# Nanobody substitutions against a Flavobacteriaceae GxxExxY protein

The target, a GxxExxY protein from Flavobacteriaceae: MDDLIYKDALEFEFNENNIHYEREKEYSVNYKNSILKHKFYADFIIHDKIILEIKTVECFNNSHYNQCLNYLKISGNKLAILVNFNLTSLEYKRIVDTKK

The starting nanobody, numbered sequentially along its chain: QVQLVESGGGSVQAGGSLRLSCAASGSGFILLQVGWFRQAPGKEREGVAALNSLVGSTYYADSVKGRFTVSLDNAKNTVYLQMNSLKPEDTALYYCAAMALNYDARGNVDVPTYWGQGTQVTVSA

Predicted structure:
């Protein structure tokens, strides 16, 4: 199942429940007063505070965790939630940037 | 916060049927994934059936495929497990589990997995 369908359905629910969000939020990296070429896109940011990343994988791996950690470092946000839309596991992970 | 309340367990003879219910109650949540798990004495807990609440796709363990049906009433936030052609091997404590996005008016969000207390199903020969 294409994860775009899950994201579309979740976005509908956010609007129905008056949850403030941005979808595919772009994050830039500043280096010596320049914005670097590569951009990062979080699936959702909710109330400008919480990054929500959605996967449809068999299980999470370190690449998934590191992606969320990078989002937290770049954005300055404190919490990312990684959610796996895989019916066999009901898997989620809270990723917190506590190294400040 | 979400509270899961299971019902419908009990005793039945082999070949019989039971329907389990799991009502998700509370405010400020969106159900994402719901499922049924079971644990027989001396065995590990195993997944039985699950459903994606957003798009309706389902999963069944091989041991129950064709006999059990999972469904969701979105209006009531209640998931059902229809168990037909029950066998003594289906005897177990059945748990409802739900992954839900919680939110409140203050902008707090979390996506935990909730578990029910379990309901006993006993199938006699």
């Amino acid at each position: 199942m294409d994860d775009l369908i899950y994201k579309d359905a979740l976005e509908f629910e956010f609007n129905e429940n008056n949850i403030h969000y941005e979808r595919e939020k772009e994050y830039s990296v500043n280096y010596k007063n320049s914005i670097l070429k590569h951009k990062f896109y979080a699936d959702f940011i909710i109330h400008d505070k919480i990054i929500l990343e959605i996967k449809t994988v068999e299980c999470f791996n370190n690449s998934h965790y590191n992606q969320c950690l990078n989002y937290l470092k770049i954005s300055g946000n404190k919490l990312a939630i990684l959610v796996n839309f895989n019916l066999t596991s009901l898997e989620y992970k809270r990723i917190v940037d506590t190294k400040k | 916060q979400v509270q899961l309340v299971e019902s419908g367990g009990g005793s039945v003879q082999a070949g019989g049927s039971l329907r389990l219910s799991c009502a998700a109650s509370g405010s400020g949540f969106i159900l994402l994934q719901v499922g049924w798990f079971r644990q027989a004495p001396g065995k590990e807990r195993e997944g039985v059936a699950a459903l994606n609440s957003l798009v309706g796709s389902t999963y069944y363990a091989d041991s129950v495929k064709g006999r059990f049906t999972v469904s969701l009433d979105n209006a009531k936030n209640t998931v059902y497990l229809q168990m037909n052609s029950l066998k003594p091997e289906d005897t177990a404590l059945y748990y409802c589990a739900a992954m839900a996005l919680n939110y409140d008016a203050r902008g707090n969000v979390d996506v935990p997995t909730y578990w029910g207390q379990g309901t006993q199903v006993t199938v006699s020969a």

All structures and binding outcomes here are computational predictions, not measurements.

## Beside the target's F85–L90 loop

What happens with N52T and M99H, when the binder's N52 in CDR2 rests against target Y6, and its M99 in CDR3 against target V83, L90 and E91?

The modelled interaction gets weaker, and the starting sequence remains the working design. The variant has no reliable predicted placement. Polar histidine may suit the largely hydrophobic surface poorly, but the two substitutions cannot be separated.

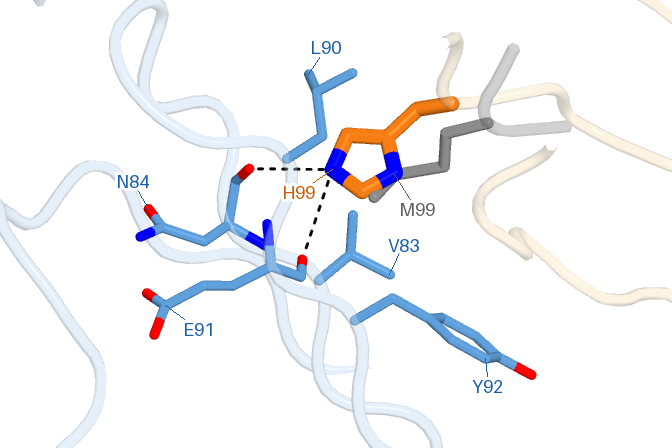
M99H with target V83, L90, E91 and Y92, showing the old side chain in gray, the new one in orange and target residues in blue. The close-ups each come from a single predicted structure, whose polar contacts are dashed; a bond that most other predictions lack is treated as absent in the text.

How does N52S fare alone, shortening the side chain that meets target Y6?

It strengthens the modelled interaction and enters the working design. Serine only grazes target Y6 and L87, while binder Q33 loses contact with target L90 and its hydrogen bond to the target's N84 backbone. The contacts do not explain the gain, though a smaller residue may let CDR2 settle more comfortably.

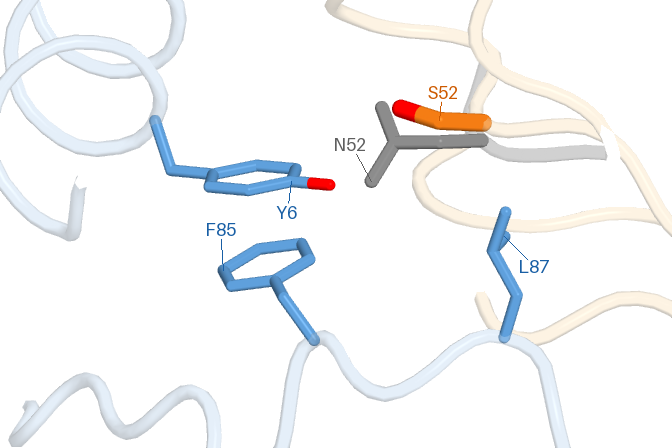
N52S with target Y6, F85 and L87.

What if S52N restores asparagine beside target Y6 and L87, while M99L replaces the methionine lying against target V83 and L90?

The modelled interaction weakens, so neither is kept. Asparagine brushes target Y6, F85 and L87. Leucine keeps target V83 and trades L90 for Y92, and binder V109 gains target I50. Undoing N52S could account for the decline, so this says little about leucine.

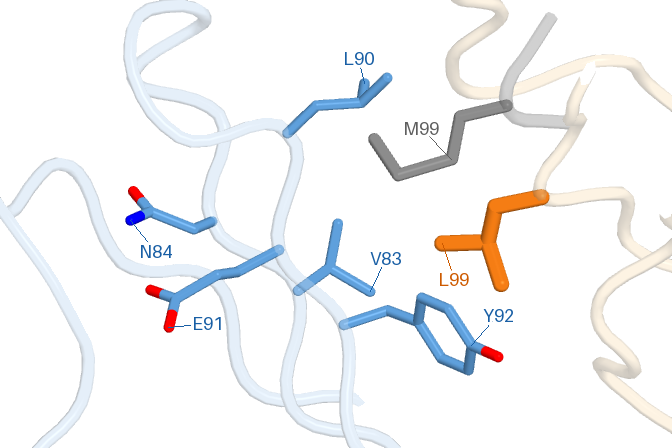
M99L with target V83, L90 and Y92.

## Along the target's N-terminal helix

What comes of L51T, L54H, Y103F and G107L together? Binder L54 nestles against target A9, L10 and F85, and Y103 touches target I19 and hydrogen-bonds to N17. Binder L51 skims target L87, and G107 skims H47, K49 and I50.

The result is a weaker modelled interaction. Histidine leaves the hydrophobic patch and hydrogen-bonds to target E13. Phenylalanine keeps its neighbours but, lacking a hydroxyl, loses the bond to N17. Binder L107 meets target H47, and T51 changes little. Either the lost patch or the lost bond could be responsible.

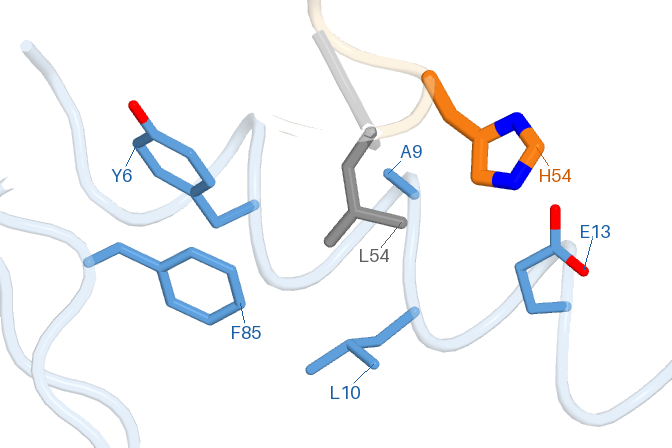
L54H with target A9, L10, E13 and F85.

Binder V55 sits against target M1, I5 and Y6, so what does V55T do?

The modelled interaction becomes weaker. Threonine retains only Y6, and nearby binder L54 shifts from target L10 toward Y6. Threonine has nearly valine's shape, with a hydroxyl replacing a methyl, which suggests that this end of the helix prefers a nonpolar partner.

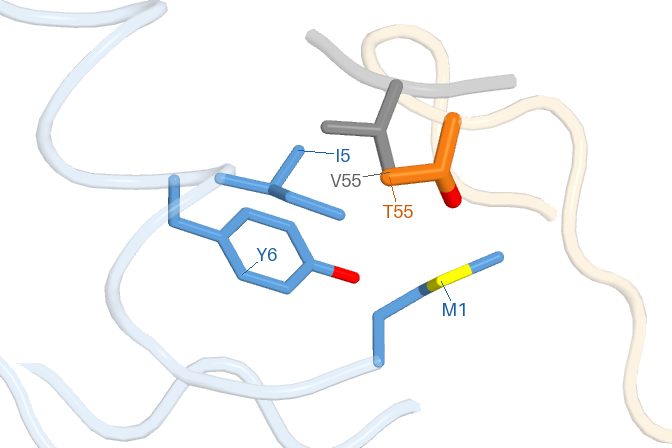
V55T with target M1, I5 and Y6.

How do V55L, T58R, Y59W and N108Y work out? Besides binder V55 against target M1, I5 and Y6, they replace Y59 against target L87 and T88, T58 at the edge of L87, and N108 at the edge of K49 and I50.

Together they weaken the modelled interaction. Leucine holds I5 and Y6 but loses M1. Tryptophan and arginine reach the same target residues as their predecessors, and binder Y108 finds no lasting partner. The added bulk seems to buy little, though no single substitution can be blamed.

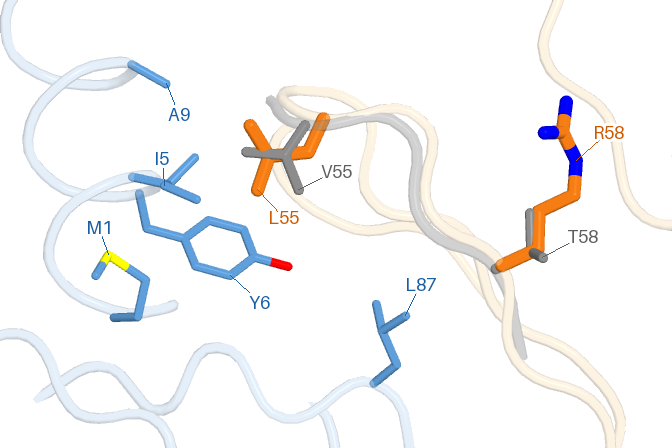
V55L and T58R with target M1, I5, Y6 and L87.

What about V55K, putting a charge against target M1, I5 and Y6, paired with N108S, where the binder lightly meets target K49 and I50?

This variant's modelled interaction is weaker, so valine stays. Lysine forms a salt bridge with target D2 and keeps I5 and Y6, while serine merely brushes I50. An exposed salt bridge often contributes little because water competes for both charges. Every replacement for V55 also loses target M1, which may matter.

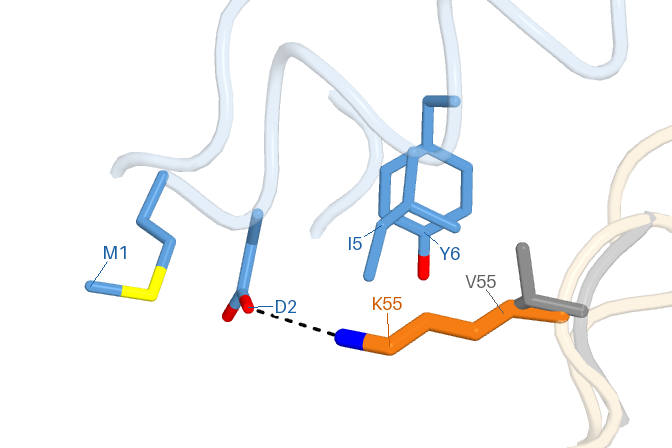
V55K with target M1, D2, I5 and Y6.

Binder S52 makes only glancing contact with target Y6 and L87. What follows from S52W?

The modelled interaction gets much weaker. Tryptophan reaches target M1, Y6, F85 and L87 and hydrogen-bonds to the F85 backbone, but binder L54 loses its hold on F85. The large ring probably disturbs the fit of its neighbours, so a residue can gain contacts while the interface as a whole suffers.

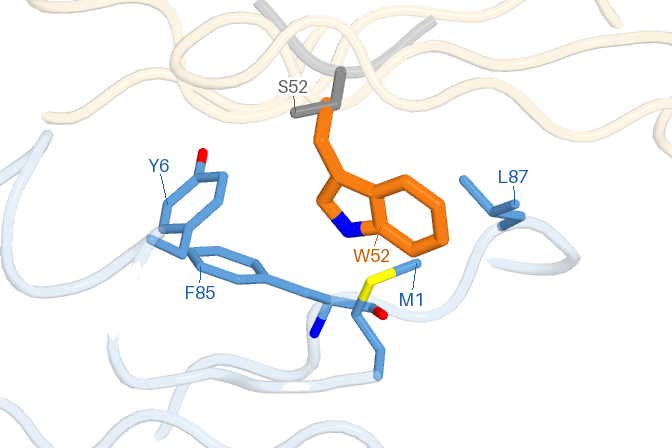
S52W with target M1, Y6, F85 and L87.

## Where CDR1 and CDR3 meet strands and loops

What is the effect of Q33D with V109I? Binder Q33 lies against target F85 and L87 and hydrogen-bonds to the S89 backbone, while binder V109 touches target I46.

The modelled interaction weakens sharply. Aspartate touches only target L90 and the hydrogen bond is gone, although isoleucine extends from I46 to I50 and I81. Aspartate is the likelier cause: it is shorter than glutamine, cannot donate a side-chain hydrogen bond and brings a charge into hydrophobic surroundings. Neither substitution is tested alone, however.

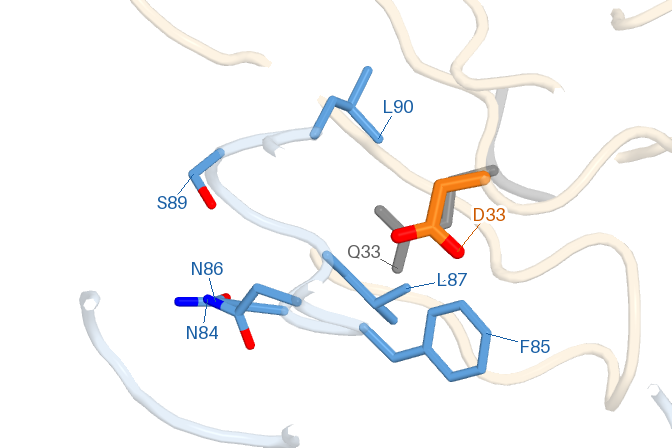
Q33D with target F85, L87, S89 and L90.

What results from S52G, S57F, Y103Q and T113Y? Binder S52 grazes target Y6 and L87, and S57 grazes those and M1. Binder Y103 engages target N17 and I19, and T113 touches target L90 and hydrogen-bonds to its backbone.

A much weaker modelled interaction results. Glutamine abandons N17 and I19 for a hydrogen bond to target H47. Binder Y113 touches target L90 without the backbone bond, and binder M99 loses L90. Phenylalanine gains a firmer contact with Y6, while glycine skims only L87. The disruption of two separate CDR3 contact sites may explain the drop.

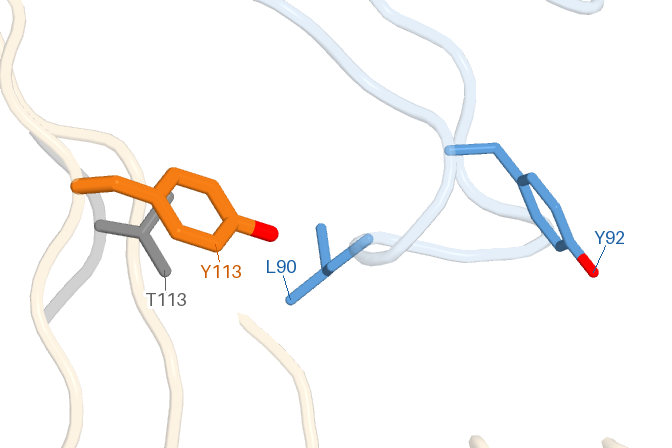
T113Y with target L90 and Y92.

Binder L101 leans on target F14, so how does L101F compare?

The modelled interaction is essentially unchanged, and the working design keeps leucine. Phenylalanine retains F14 and adds target I19, while binder Q33 gains a hydrogen bond to the target's N84 backbone. The site appears to accept a larger hydrophobic side chain without rewarding it.

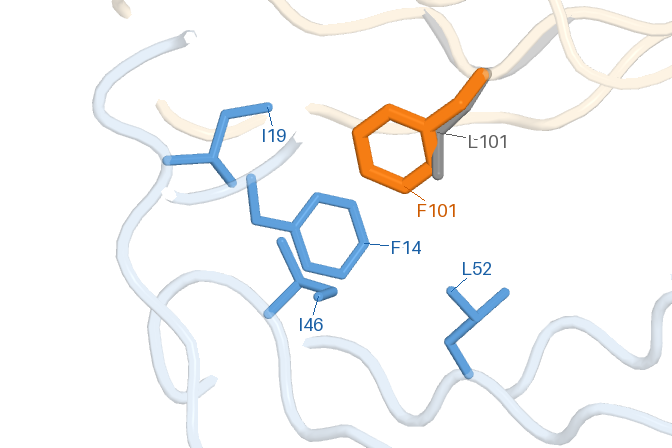
L101F with target F14, I19, I46 and L52.

## The helix face and the target's Y92

What do L54V, A105N, P112S and T113V do together? Binder L54 covers target A9, L10 and F85, and T113 touches and hydrogen-bonds to target L90. Binder P112 skims target Y92, and A105 has no consistent partner.

The modelled interaction gets stronger, and all four enter the working design. Binder V113 gives up the hydrogen bond but lies against both L90 and Y92, and binder M99 also gains Y92. Binder V54 exchanges target L10 for Y6, while N105 and S112 remain peripheral. Better hydrophobic cover of Y92 is a plausible reason, although credit belongs to the group.

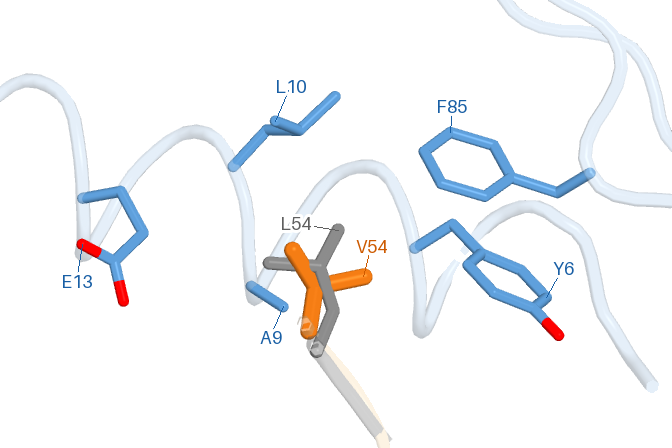
L54V with target Y6, A9, L10 and F85.

With binder V54 now against target Y6, A9 and F85, what happens when V54L is paired with N102L, at a position that stays clear of the target?

The pair strengthens the modelled interaction and is carried forward. Leucine at 54 regains target L10 in place of Y6, and binder Q33 moves a hydrogen bond from the target's L87 backbone to that of N86. Binder L102 makes no lasting contact. Leucine's longer reach may suit the helix face, but an indirect effect of N102L is also possible.

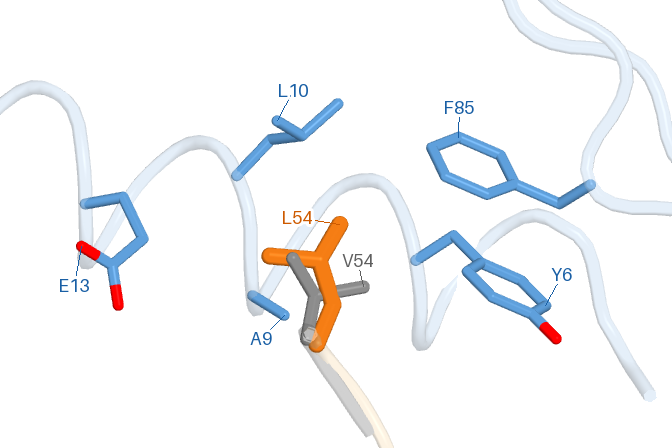
V54L with target Y6, A9, L10 and F85.

How does the design respond to L54F, Y59T, Y103R and S112T? Binder L54 meets target A9, L10 and F85, Y59 meets L87 and T88, Y103 engages N17 and I19, and S112 brushes Y92.

The modelled interaction becomes far weaker. Phenylalanine adds target E13, arginine hydrogen-bonds to the target's N17 and N18 backbone, and binder T112 bonds to target Y92. However, binder T59 loses target T88, Q33 loses its bonds to N86 and S89, and M99 loses V83. The new contacts apparently fail to offset a loosened grip on the loop and adjoining strand.

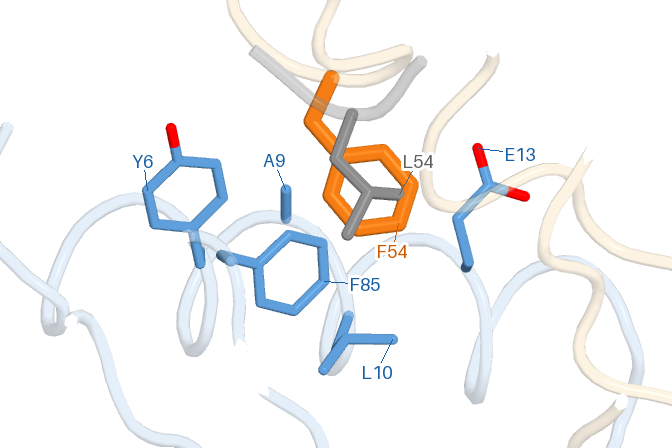
L54F with target A9, L10, E13 and F85.

## Around the target's F14 and F85

What about I30W, S52Y, T58K and V113Y? Binder I30 rests against target E13 and F14, and V113 against L90 and Y92. Binder S52 and T58 both skim target L87, with S52 also near Y6.

They greatly weaken the modelled interaction, leaving no trustworthy arrangement of the complex. Crowding by the three aromatic side chains is a reasonable guess, consistent with the earlier result for S52W.

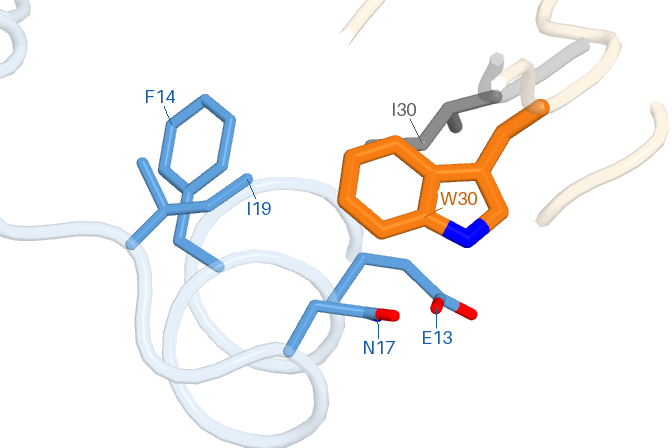
I30W with target E13, F14, N17 and I19.

Binder L32 touches target F85, and binder G107 just reaches target H47 and K49. Where do L32M and G107A lead?

The modelled interaction holds about level, and neither is adopted. Methionine adds target L10, while alanine meets H47 and makes a hydrogen bond to K49 through its own backbone. These contacts bring no clear benefit, though opposing effects could cancel.

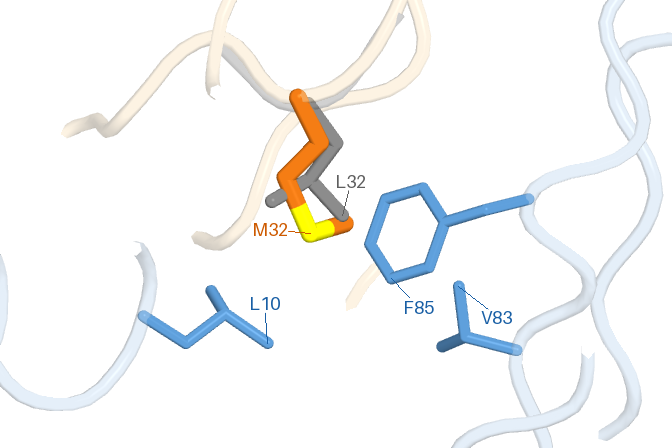
L32M with target L10, V83 and F85.

What follows from Q33A, L54Y, L101I and V111W? Binder Q33 hydrogen-bonds to the target's N86 and S89 backbone and touches L87 and L90. Binder L54 covers target A9, L10 and F85, L101 meets F14, and V111 lies against I81, V83 and Y92.

The modelled interaction is much weaker, and the nanobody cannot be placed reliably. Alanine cannot make glutamine's side-chain hydrogen bonds, and the larger rings may overfill their sites, but there are no dependable contacts to check this against.

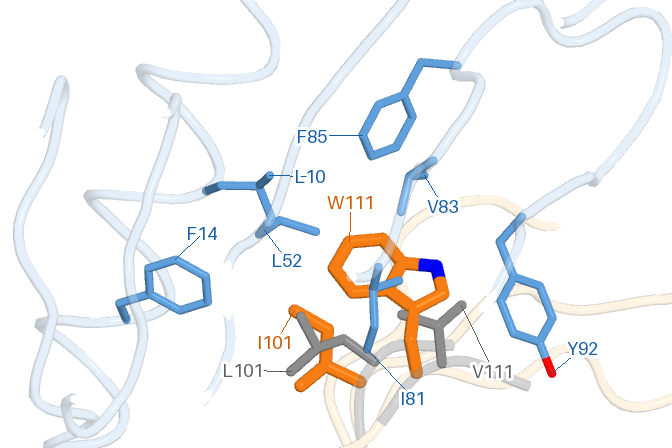
V111W and L101I with target L10, F14, I81, V83 and Y92.

How do I30V, L51W, Y59W and L101D fare? Binder I30 and L101 share target F14, with I30 also touching E13. Binder Y59 lies against target L87 and T88, and L51 grazes L87.

The modelled interaction weakens greatly, with no dependable binding geometry. A shorter side chain at 30 and a charge at 101 may deprive F14 of hydrophobic cover, though either tryptophan could also contribute.

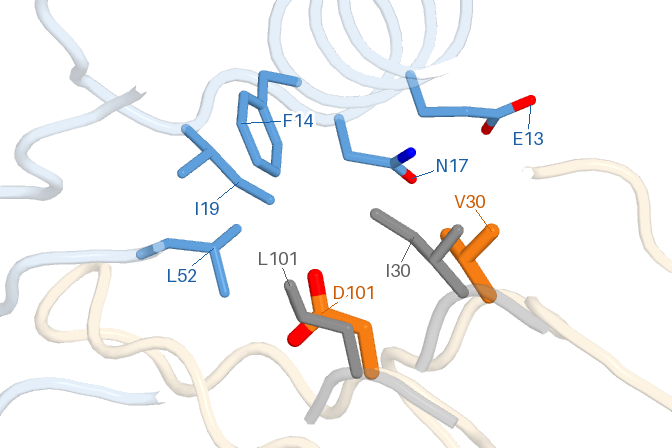
I30V and L101D laid onto the working design's pose, with target E13, F14, N17 and I19.

## What this target wants from a binder

The best design overall carries N52S, N102L, A105N, P112S and T113V, with leucine restored at 54. Its modelled interaction is much stronger than that of the starting nanobody, and its interface is predicted with confidence.

Its sequence: QVQLVESGGGSVQAGGSLRLSCAASGSGFILLQVGWFRQAPGKEREGVAALSSLVGSTYYADSVKGRFTVSLDNAKNTVYLQMNSLKPEDTALYYCAAMALLYDNRGNVDVSVYWGQGTQVTVSA

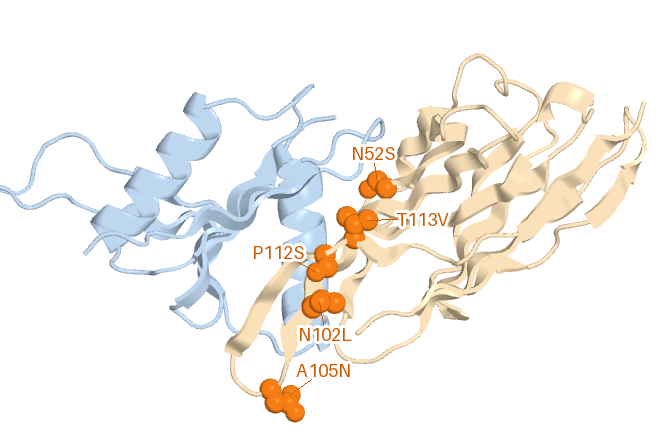
The whole final complex, with the target in pale blue, the binder in pale orange and side chains that differ from the start as orange spheres.

The predictions favor medium-sized hydrophobic side chains along the target's helix: binder V55 against I5 and Y6, L54 against A9, L10 and F85, and I30 and L101 against F14. Phenylalanine is tolerated at 101. Binder position 52 does best with small serine.

At the target's F85–L90 loop, the favored design uses glutamine at 33 for backbone hydrogen bonds, surrounded by binder L32, F37, A50 and Y59. On the strands, binder M99, V109, V111 and V113 provide nonpolar cover for target I46, I81, V83 and Y92. Binder Y103 hydrogen-bonds to target N17, and binder D110 forms a salt bridge with target R94. Several of these positions are never varied, or only in groups, so their individual preferences remain uncertain.

The predictions argue most directly against tryptophan at binder position 52 and threonine at 55. Grouped substitutions also caution against shortening Q33, replacing Y103, placing charges against hydrophobic patches and adding several large rings at once. Extra contacts alone are a poor guide, especially when they come at the expense of a neighbour's fit.